# Minibinder mutants against Acidovorax UPF0250 protein RP29_08715

Target, UPF0250 protein RP29_08715: MTSSVPPSSNGLDDTTPDPRKDSLIEYPCLFPVKVMGLKTDDFFLQMAALAQRHDPFLDPASIAQRDSSSGKYISLTITITATSREHLDNFYRALTSHPLVKYAL

Starting minibinder, 73 residues: QSSAALERRLARAKARIRRAVERQLDEIVNVLGFDREELMGALLARLEYRSDRPVERLDVEDERRGRRGARRQ

Predicted structure:
Amino acid sequence: MTSSVPPSSNGLDDTTPDPRKDSLIEYPCLFPVKVMGLKTDDFFLQMAALAQRHDPFLDPASIAQRDSSSGKYISLTITITATSREHLDNFYRALTSHPLVKYAL
Amino acid sequence: QSSAALERRLARAKARIRRAVERQLDEIVNVLGFDREELMGALLARLEYRSDRPVERLDVEDERRGRRGARRQ
């Protein structure tokens, strides 16, 4: 009697954000963020403190450092445990608004 | 057919964005003097997390009216 299956409901006017897009990025995840600025002790300390405000379990010793070829700039690779896309967005926003940051990738 | 053509156009658009990013990265490398391959990896990872913007479905209004399928070739 109920052997026929009607077509499933279609995604009519589906303009709302798809929450499964956030699930395609499996959170939590380790996300490496590169931040670059002038090579000073203040730059590293301020970036480590900023990163710890966004990820309190971050170990500052885990932050990889790379000098530029001239030695004038430094690149820090901060691997954050991202819990959501909004978490990463907030971290990038804090980095790009910081006066010592030249680039954040 | 036309679905495959749309997918190819989307893939080409992503490729153009990637190439534009690569040119910007070359400028950063030349100014700051960092390793290009490491910066490229970081930049591509950032683009993947920010590039989940849905494809615009211009026929959303059209399908709301139910006549757009007839207009699409």
């Amino acid at each position: 009697m109920t052997s026929s299956v009607p077509p499933s409901s279609n995604g009519l006017d589906d303009t709302t954000p798809d929450p499964r897009k956030d699930s395609l990025i499996e959170y939590p995840c380790l996300f490496p963020v590169k931040v670059m600025g002038l090579k000073t002790d203040d730059f590293f300390l301020q970036m480590a403190a900023l990163a710890q405000r966004h990820d309190p379990f971050l170990d500052p010793a885990s932050i990889a450092q790379r000098d530029s070829s001239s030695g004038k700039y430094i690149s820090l690779t901060i691997t954050i445990t991202a819990t959501s896309r909004e978490h990463l967005d907030n971290f990038y926003r804090a980095l790009t608004s910081h006066p010592l940051v030249k680039y954040a990738l | 057919q036309s679905s495959a053509a749309l997918e190819r156009r989307l893939a080409r658009a992503k490729a153009r964005i990637r190439r534009a990013v690569e040119r910007q990265l070359d400028e950063i490398v030349n100014v700051l003097g960092f390793d290009r391959e490491e910066l490229m990896g970081a930049l591509l990872a950032r683009l993947e997390y920010r590039s989940d913007r849905p494809v615009e479905r211009l026929d959303v209004e059209d399908e709301r009216r139910g006549r757009r399928g007839a207009r699409r070739q």

The site spans strands, helices and loops of the target. The strands offer nonpolar and aromatic side chains (M36, Y73, Y103, L105) along with basic K34 and R66, while the helices mix L88 and Y92 with charged R85 and D89. All structures and binding outcomes here are predictions, with no experiment behind them. Each mutant is compared with its parent, the best design so far. The starting binder has no reliably modelled position on the target.

## 1. F34->I

With F34->I, the binder's predicted association with the target deteriorates. A branched aliphatic side chain replaces an aromatic ring in a binder loop, but neither design is placed reliably, so contacts cannot explain the loss. The parent stays.

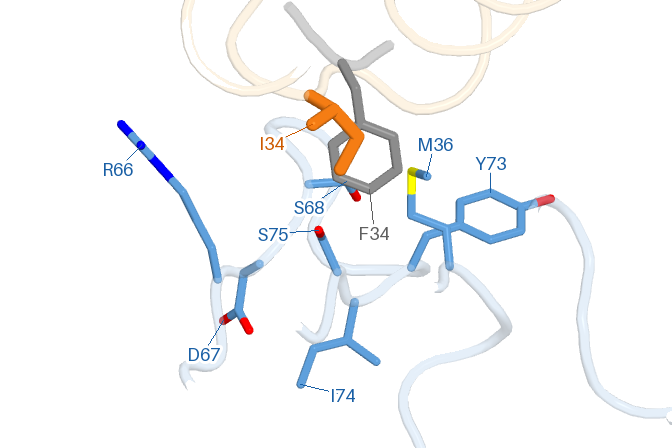
Binder F34->I, old side chain gray and new orange, with target residues including M36, S68 and Y73 in blue. Here and below, any dashes link polar atoms that lie close in one sampled model; a bond that most other predictions lack is treated as absent in the text.

## 2. A42->D

Should the binder carry A42->D, its affinity is expected to hold roughly steady. Helix 3 gains a negative charge, but the binding arrangement remains uncertain. The change is not kept.

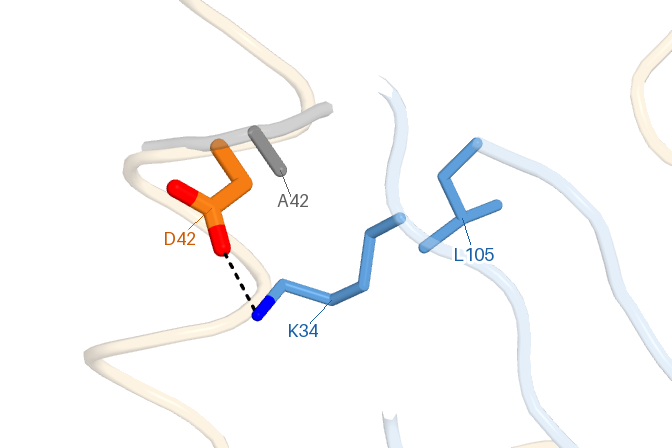
Binder A42->D with target K34 and L105.

## 3. F34->V and D52->Y

F34->V with D52->Y leaves the binder's modelled hold looser than the parent's. One loop position loses a ring and another trades an acid for one. There are no dependable contacts to read, and the two effects cannot be separated. Both are dropped.

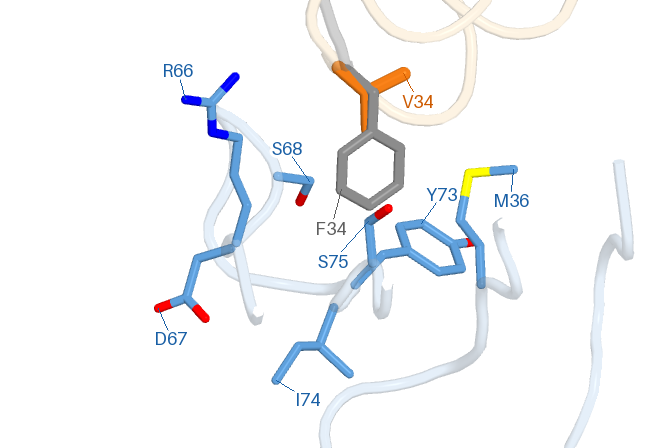
Binder F34->V with target M36, S68 and Y73.

## 4. L39->M and R64->V

L39->M with R64->V seems to enhance predicted affinity. The binder now takes a defined position, with its M39, in helix 3, lying against target K34 and M36. Flexible, unbranched methionine may fit this strand surface better than leucine. Binder V64, in helix 4, makes no consistent contact here, yet neither change is tested alone, so the credit stays with the pair. This mutant becomes the parent.

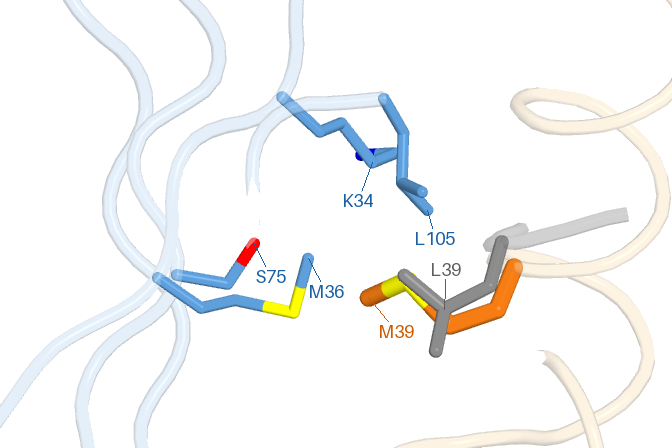
Binder L39->M with target K34, M36, S75 and L105.

## 5. Y49->R

Carrying Y49->R, the binder forms a computed interaction that about matches the parent's. In helix 3, tyrosine contacts target I25, F31, R85, L88, D89 and Y92 and hydrogen-bonds to D89. In a shifted pose, arginine retains the packing with I25 and F31, and its backbone hydrogen-bonds to target R85, which also has the like-charged binder R53 nearby. The ring's wider contacts appear dispensable. The parent stays.

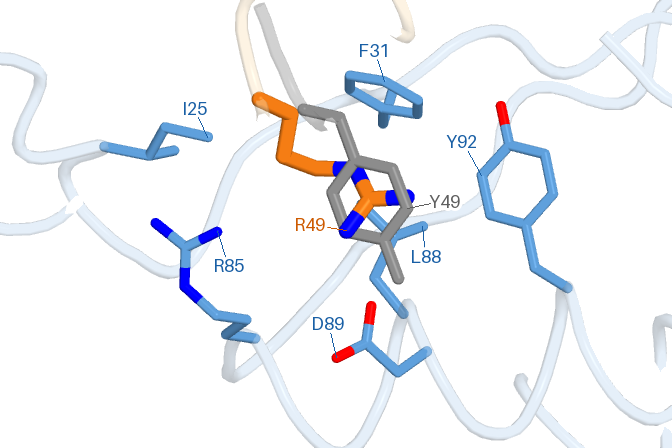
Binder Y49->R with target I25, F31, R85 and D89.

## 6. F34->T and E38->Y

Taken together, F34->T and E38->Y are predicted to disfavor binding strongly. In the parent, binder F34 rests against target M36, D67, S68, Y73, I74 and S75, while binder E38, in helix 3, forms salt bridges with target K34 and R66. The mutant has no dependable placement. Losing the ring, the charge or both could be responsible, and neither change is kept.

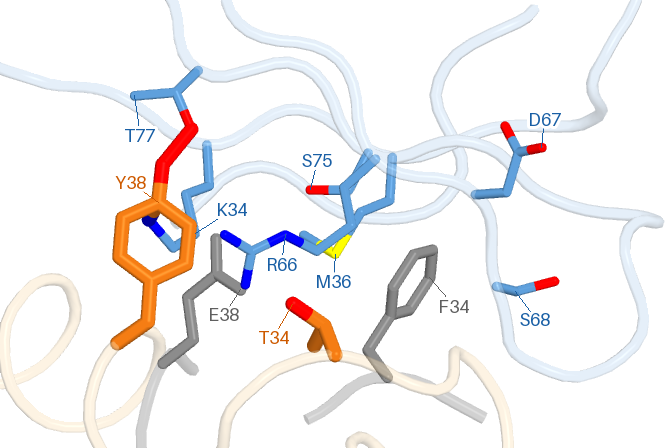
Binder F34->T and E38->Y with target K34, M36 and R66.

## 7. Y49->Q

With Y49->Q, the modelled association improves. Glutamine keeps contact with target I25, F31 and L88 and hydrogen-bonds to target Y27 in place of D89. The binder shifts, and its R46 trades a hydrogen bond to the target A104 backbone for a salt bridge with D89. A slim, neutral, polar side chain may suit this partly charged patch better than tyrosine or arginine. Q49 is carried forward.

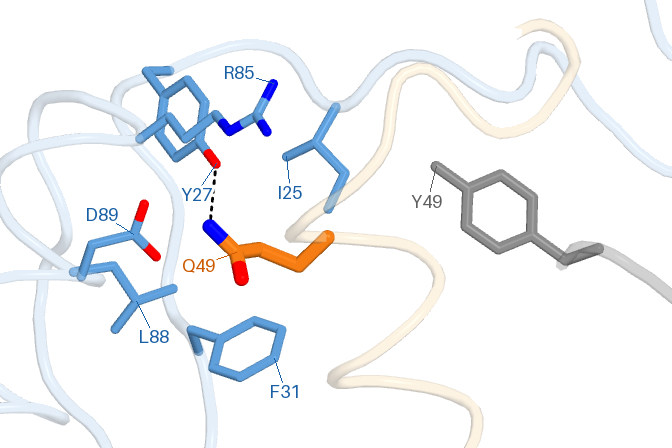
Binder Y49->Q, the old binder overlaid on the new pose, with target I25, Y27, F31 and L88.

## 8. L32->V and R50->K

Should the binder carry L32->V and R50->K, its predicted affinity falls sharply. The parent's L32, in helix 2, touches target Y73 and Y103, and its backbone hydrogen-bonds to target S68. The backbone of binder loop residue R50 bonds to target R85. The mutant cannot be placed with confidence. Shorter valine may fail to reach the tyrosines, though the lysine could also contribute. Both are dropped.

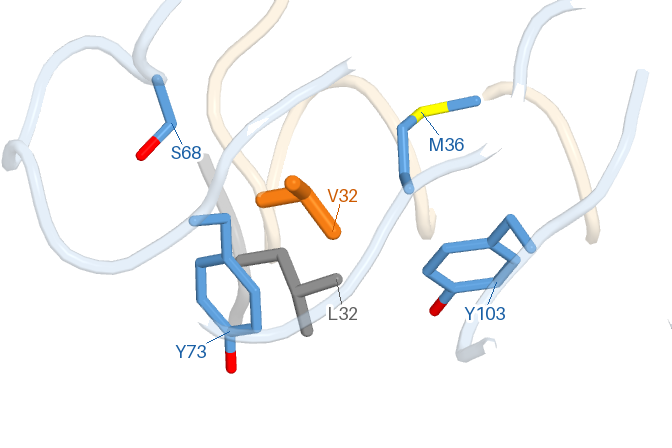
Binder L32->V with target M36, S68, Y73 and Y103.

## 9. F34->Y

F34->Y leaves the computed hold far looser than the parent's. Only a hydroxyl is added, yet the defined binding arrangement disappears. The space around target M36, S68 and S75 may lack room or a partner for that polar group. The parent stays.

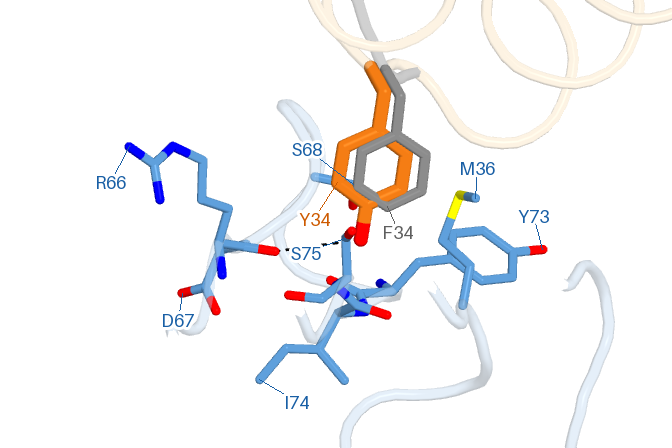
Binder F34->Y with target M36, S68, Y73 and S75.

## 10. F34->Q

F34->Q seems to diminish predicted affinity greatly. Again the binder has no settled position. A polar amide probably cannot replace the flat nonpolar face that phenylalanine presents to target M36 and Y73. The change is dropped.

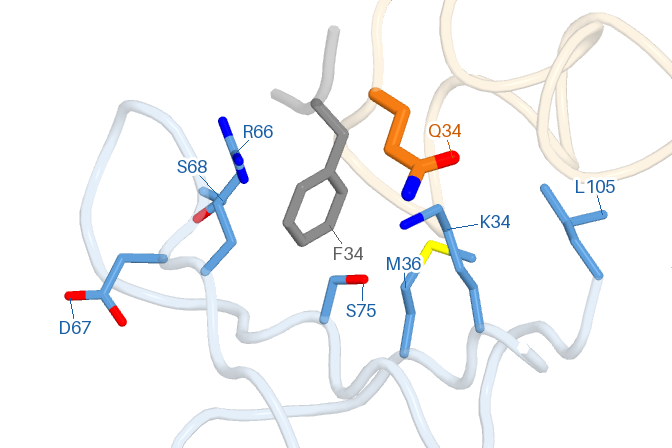
Binder F34->Q, overlaid on the parent's pose, with target K34, M36, S68 and S75.

## 11. R57->E

Carrying R57->E, the binder forms a modelled interaction stronger than the parent's. Neither residue at this loop position contacts the target consistently, so the charge reversal presumably acts indirectly. As the pose shifts, binder L43 meets target L105, and target D89 gains a hydrogen bond from binder Q49 and a salt bridge from binder R50 in place of R46. Binder I28 leaves target M36. E57 is carried forward.

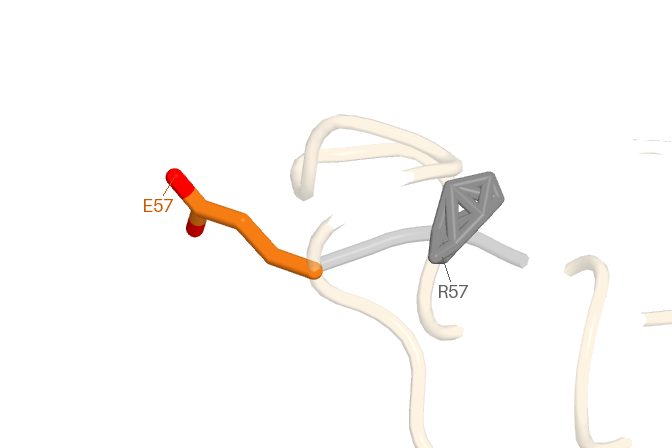
Binder R57->E, with no target residue near enough to draw.

## 12. F34->I

Taken on its own, F34->I appears to disfavor predicted binding strongly in this parent. Phenylalanine sits against target M36, S68, Y73, I74 and S75, whereas the isoleucine mutant has no reliable placement. Hydrophobicity alone seems insufficient, and the ring's shape probably matters. The parent stays.

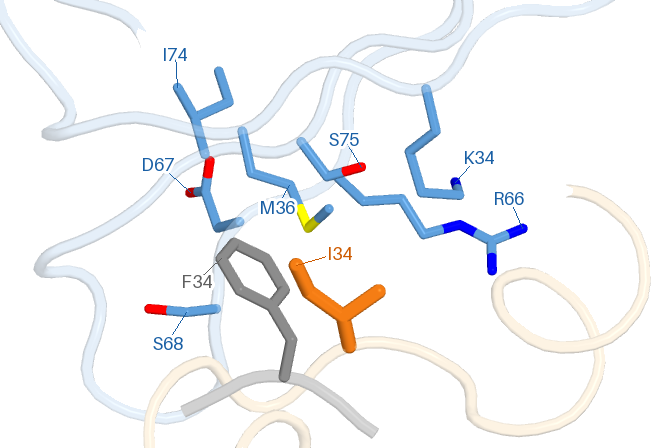
Binder F34->I with target M36, S68, I74 and S75.

## 13. E48->A and R67->L

With E48->A and R67->L, the computed association deteriorates. Binder position 48, in helix 3, has no lasting contact before or after. The backbone hydrogen bond of binder loop residue 67 moves from target T96 to A104, while binder V64 loses its own bond to A104 and its contact with target Y103. Binder R68 and G69 pick up target Y103 and K102, and binder R46 replaces R50 at target D89. The tail may have slipped into a poorer register, but neither change is isolated. Both are dropped.

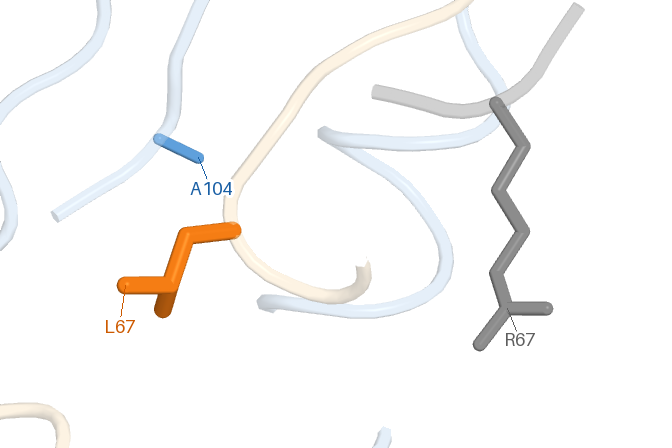
Binder R67->L, the old binder overlaid on the new pose, with target A104.

## 14. L43->G

Should the binder carry L43->G, its affinity is expected to fall. Leucine presses on target L105, which glycine only grazes, and glycine may also loosen helix 3. The shifted binder gains contacts with target M36, D67 and S23, but its Q49 and R50 lose their bonds to target D89 and its V64 leaves target Y103. The parent stays.

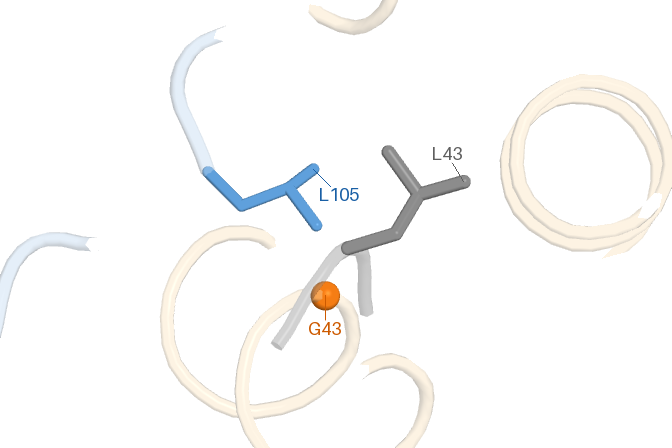
Binder L43->G with target L105.

## 15. K14->P

K14->P leaves the predicted hold tighter than the parent's. This binder loop position makes no persistent target contact in either form, though binder R46 regains its salt bridge with target D89. Proline may stiffen the loop in a useful shape, but local contacts do not explain the gain. P14 is carried forward.

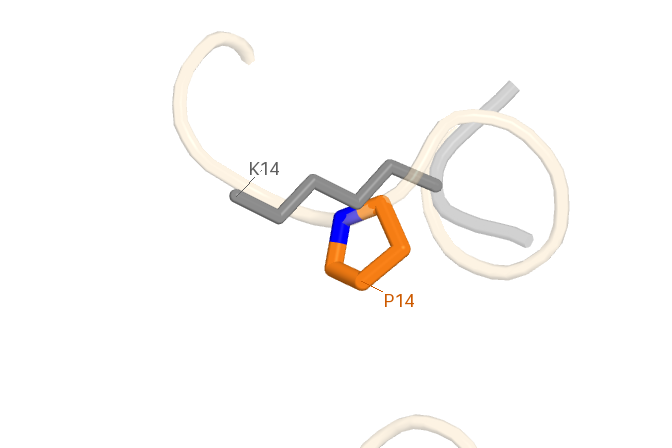
Binder K14->P, with no target residue near enough to draw.

## 16. A13->F

A13->F seems to enhance computed affinity. Alanine in this binder loop has no regular partner, whereas phenylalanine reaches target P19 and R20. A proline ring and an arginine side chain are both plausible surfaces for an aromatic face. Binder R12 also gains contact with target P19 and a salt bridge with D22, and the binder R50 backbone hydrogen-bonds to target R20. F13 is kept.

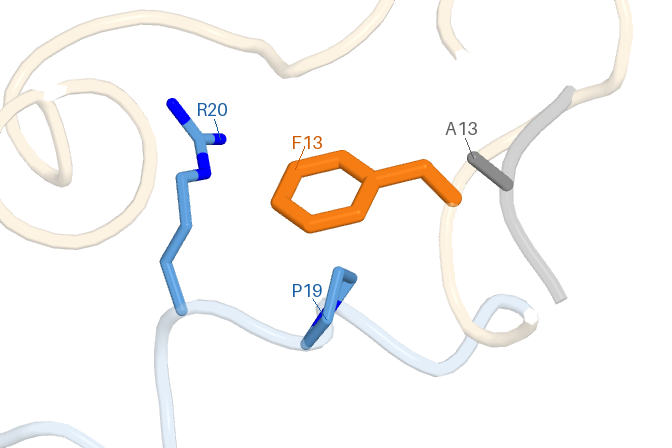
Binder A13->F with target P19 and R20.

## What the target wants

Mutant 16 is the best design overall, with predicted binding far better than the start's. It carries A13->F, K14->P, L39->M, Y49->Q, R57->E and R64->V.

Final sequence: QSSAALERRLARFPARIRRAVERQLDEIVNVLGFDREEMMGALLARLEQRSDRPVEELDVEDEVRGRRGARRQ

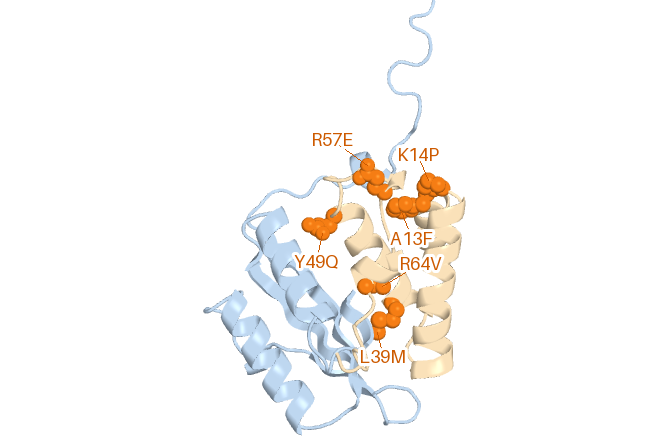
The final complex, target pale blue and binder pale orange, with side chains that differ from the start as orange spheres.

The predictions favor nonpolar cover over the target's strands: phenylalanine at binder position 34 against target M36 and Y73, and leucine at binder position 43 against target L105. Binder L32, M39 and V64 extend that cover, and binder E38 pairs with target K34 and R66, although these four positions are tested only in paired changes.

Toward the target's helices, the models favor glutamine at binder position 49 and an aromatic ring at 13, with binder arginines facing target D22 and D89. They also prefer proline at binder position 14 and glutamate at 57, both without steady target contact.

The predictions argue most clearly against replacing binder F34, even with tyrosine or isoleucine. They also disfavor glycine at binder position 43, and the paired changes that shorten binder L32 or remove the charges of binder E38 or of E48 and R67.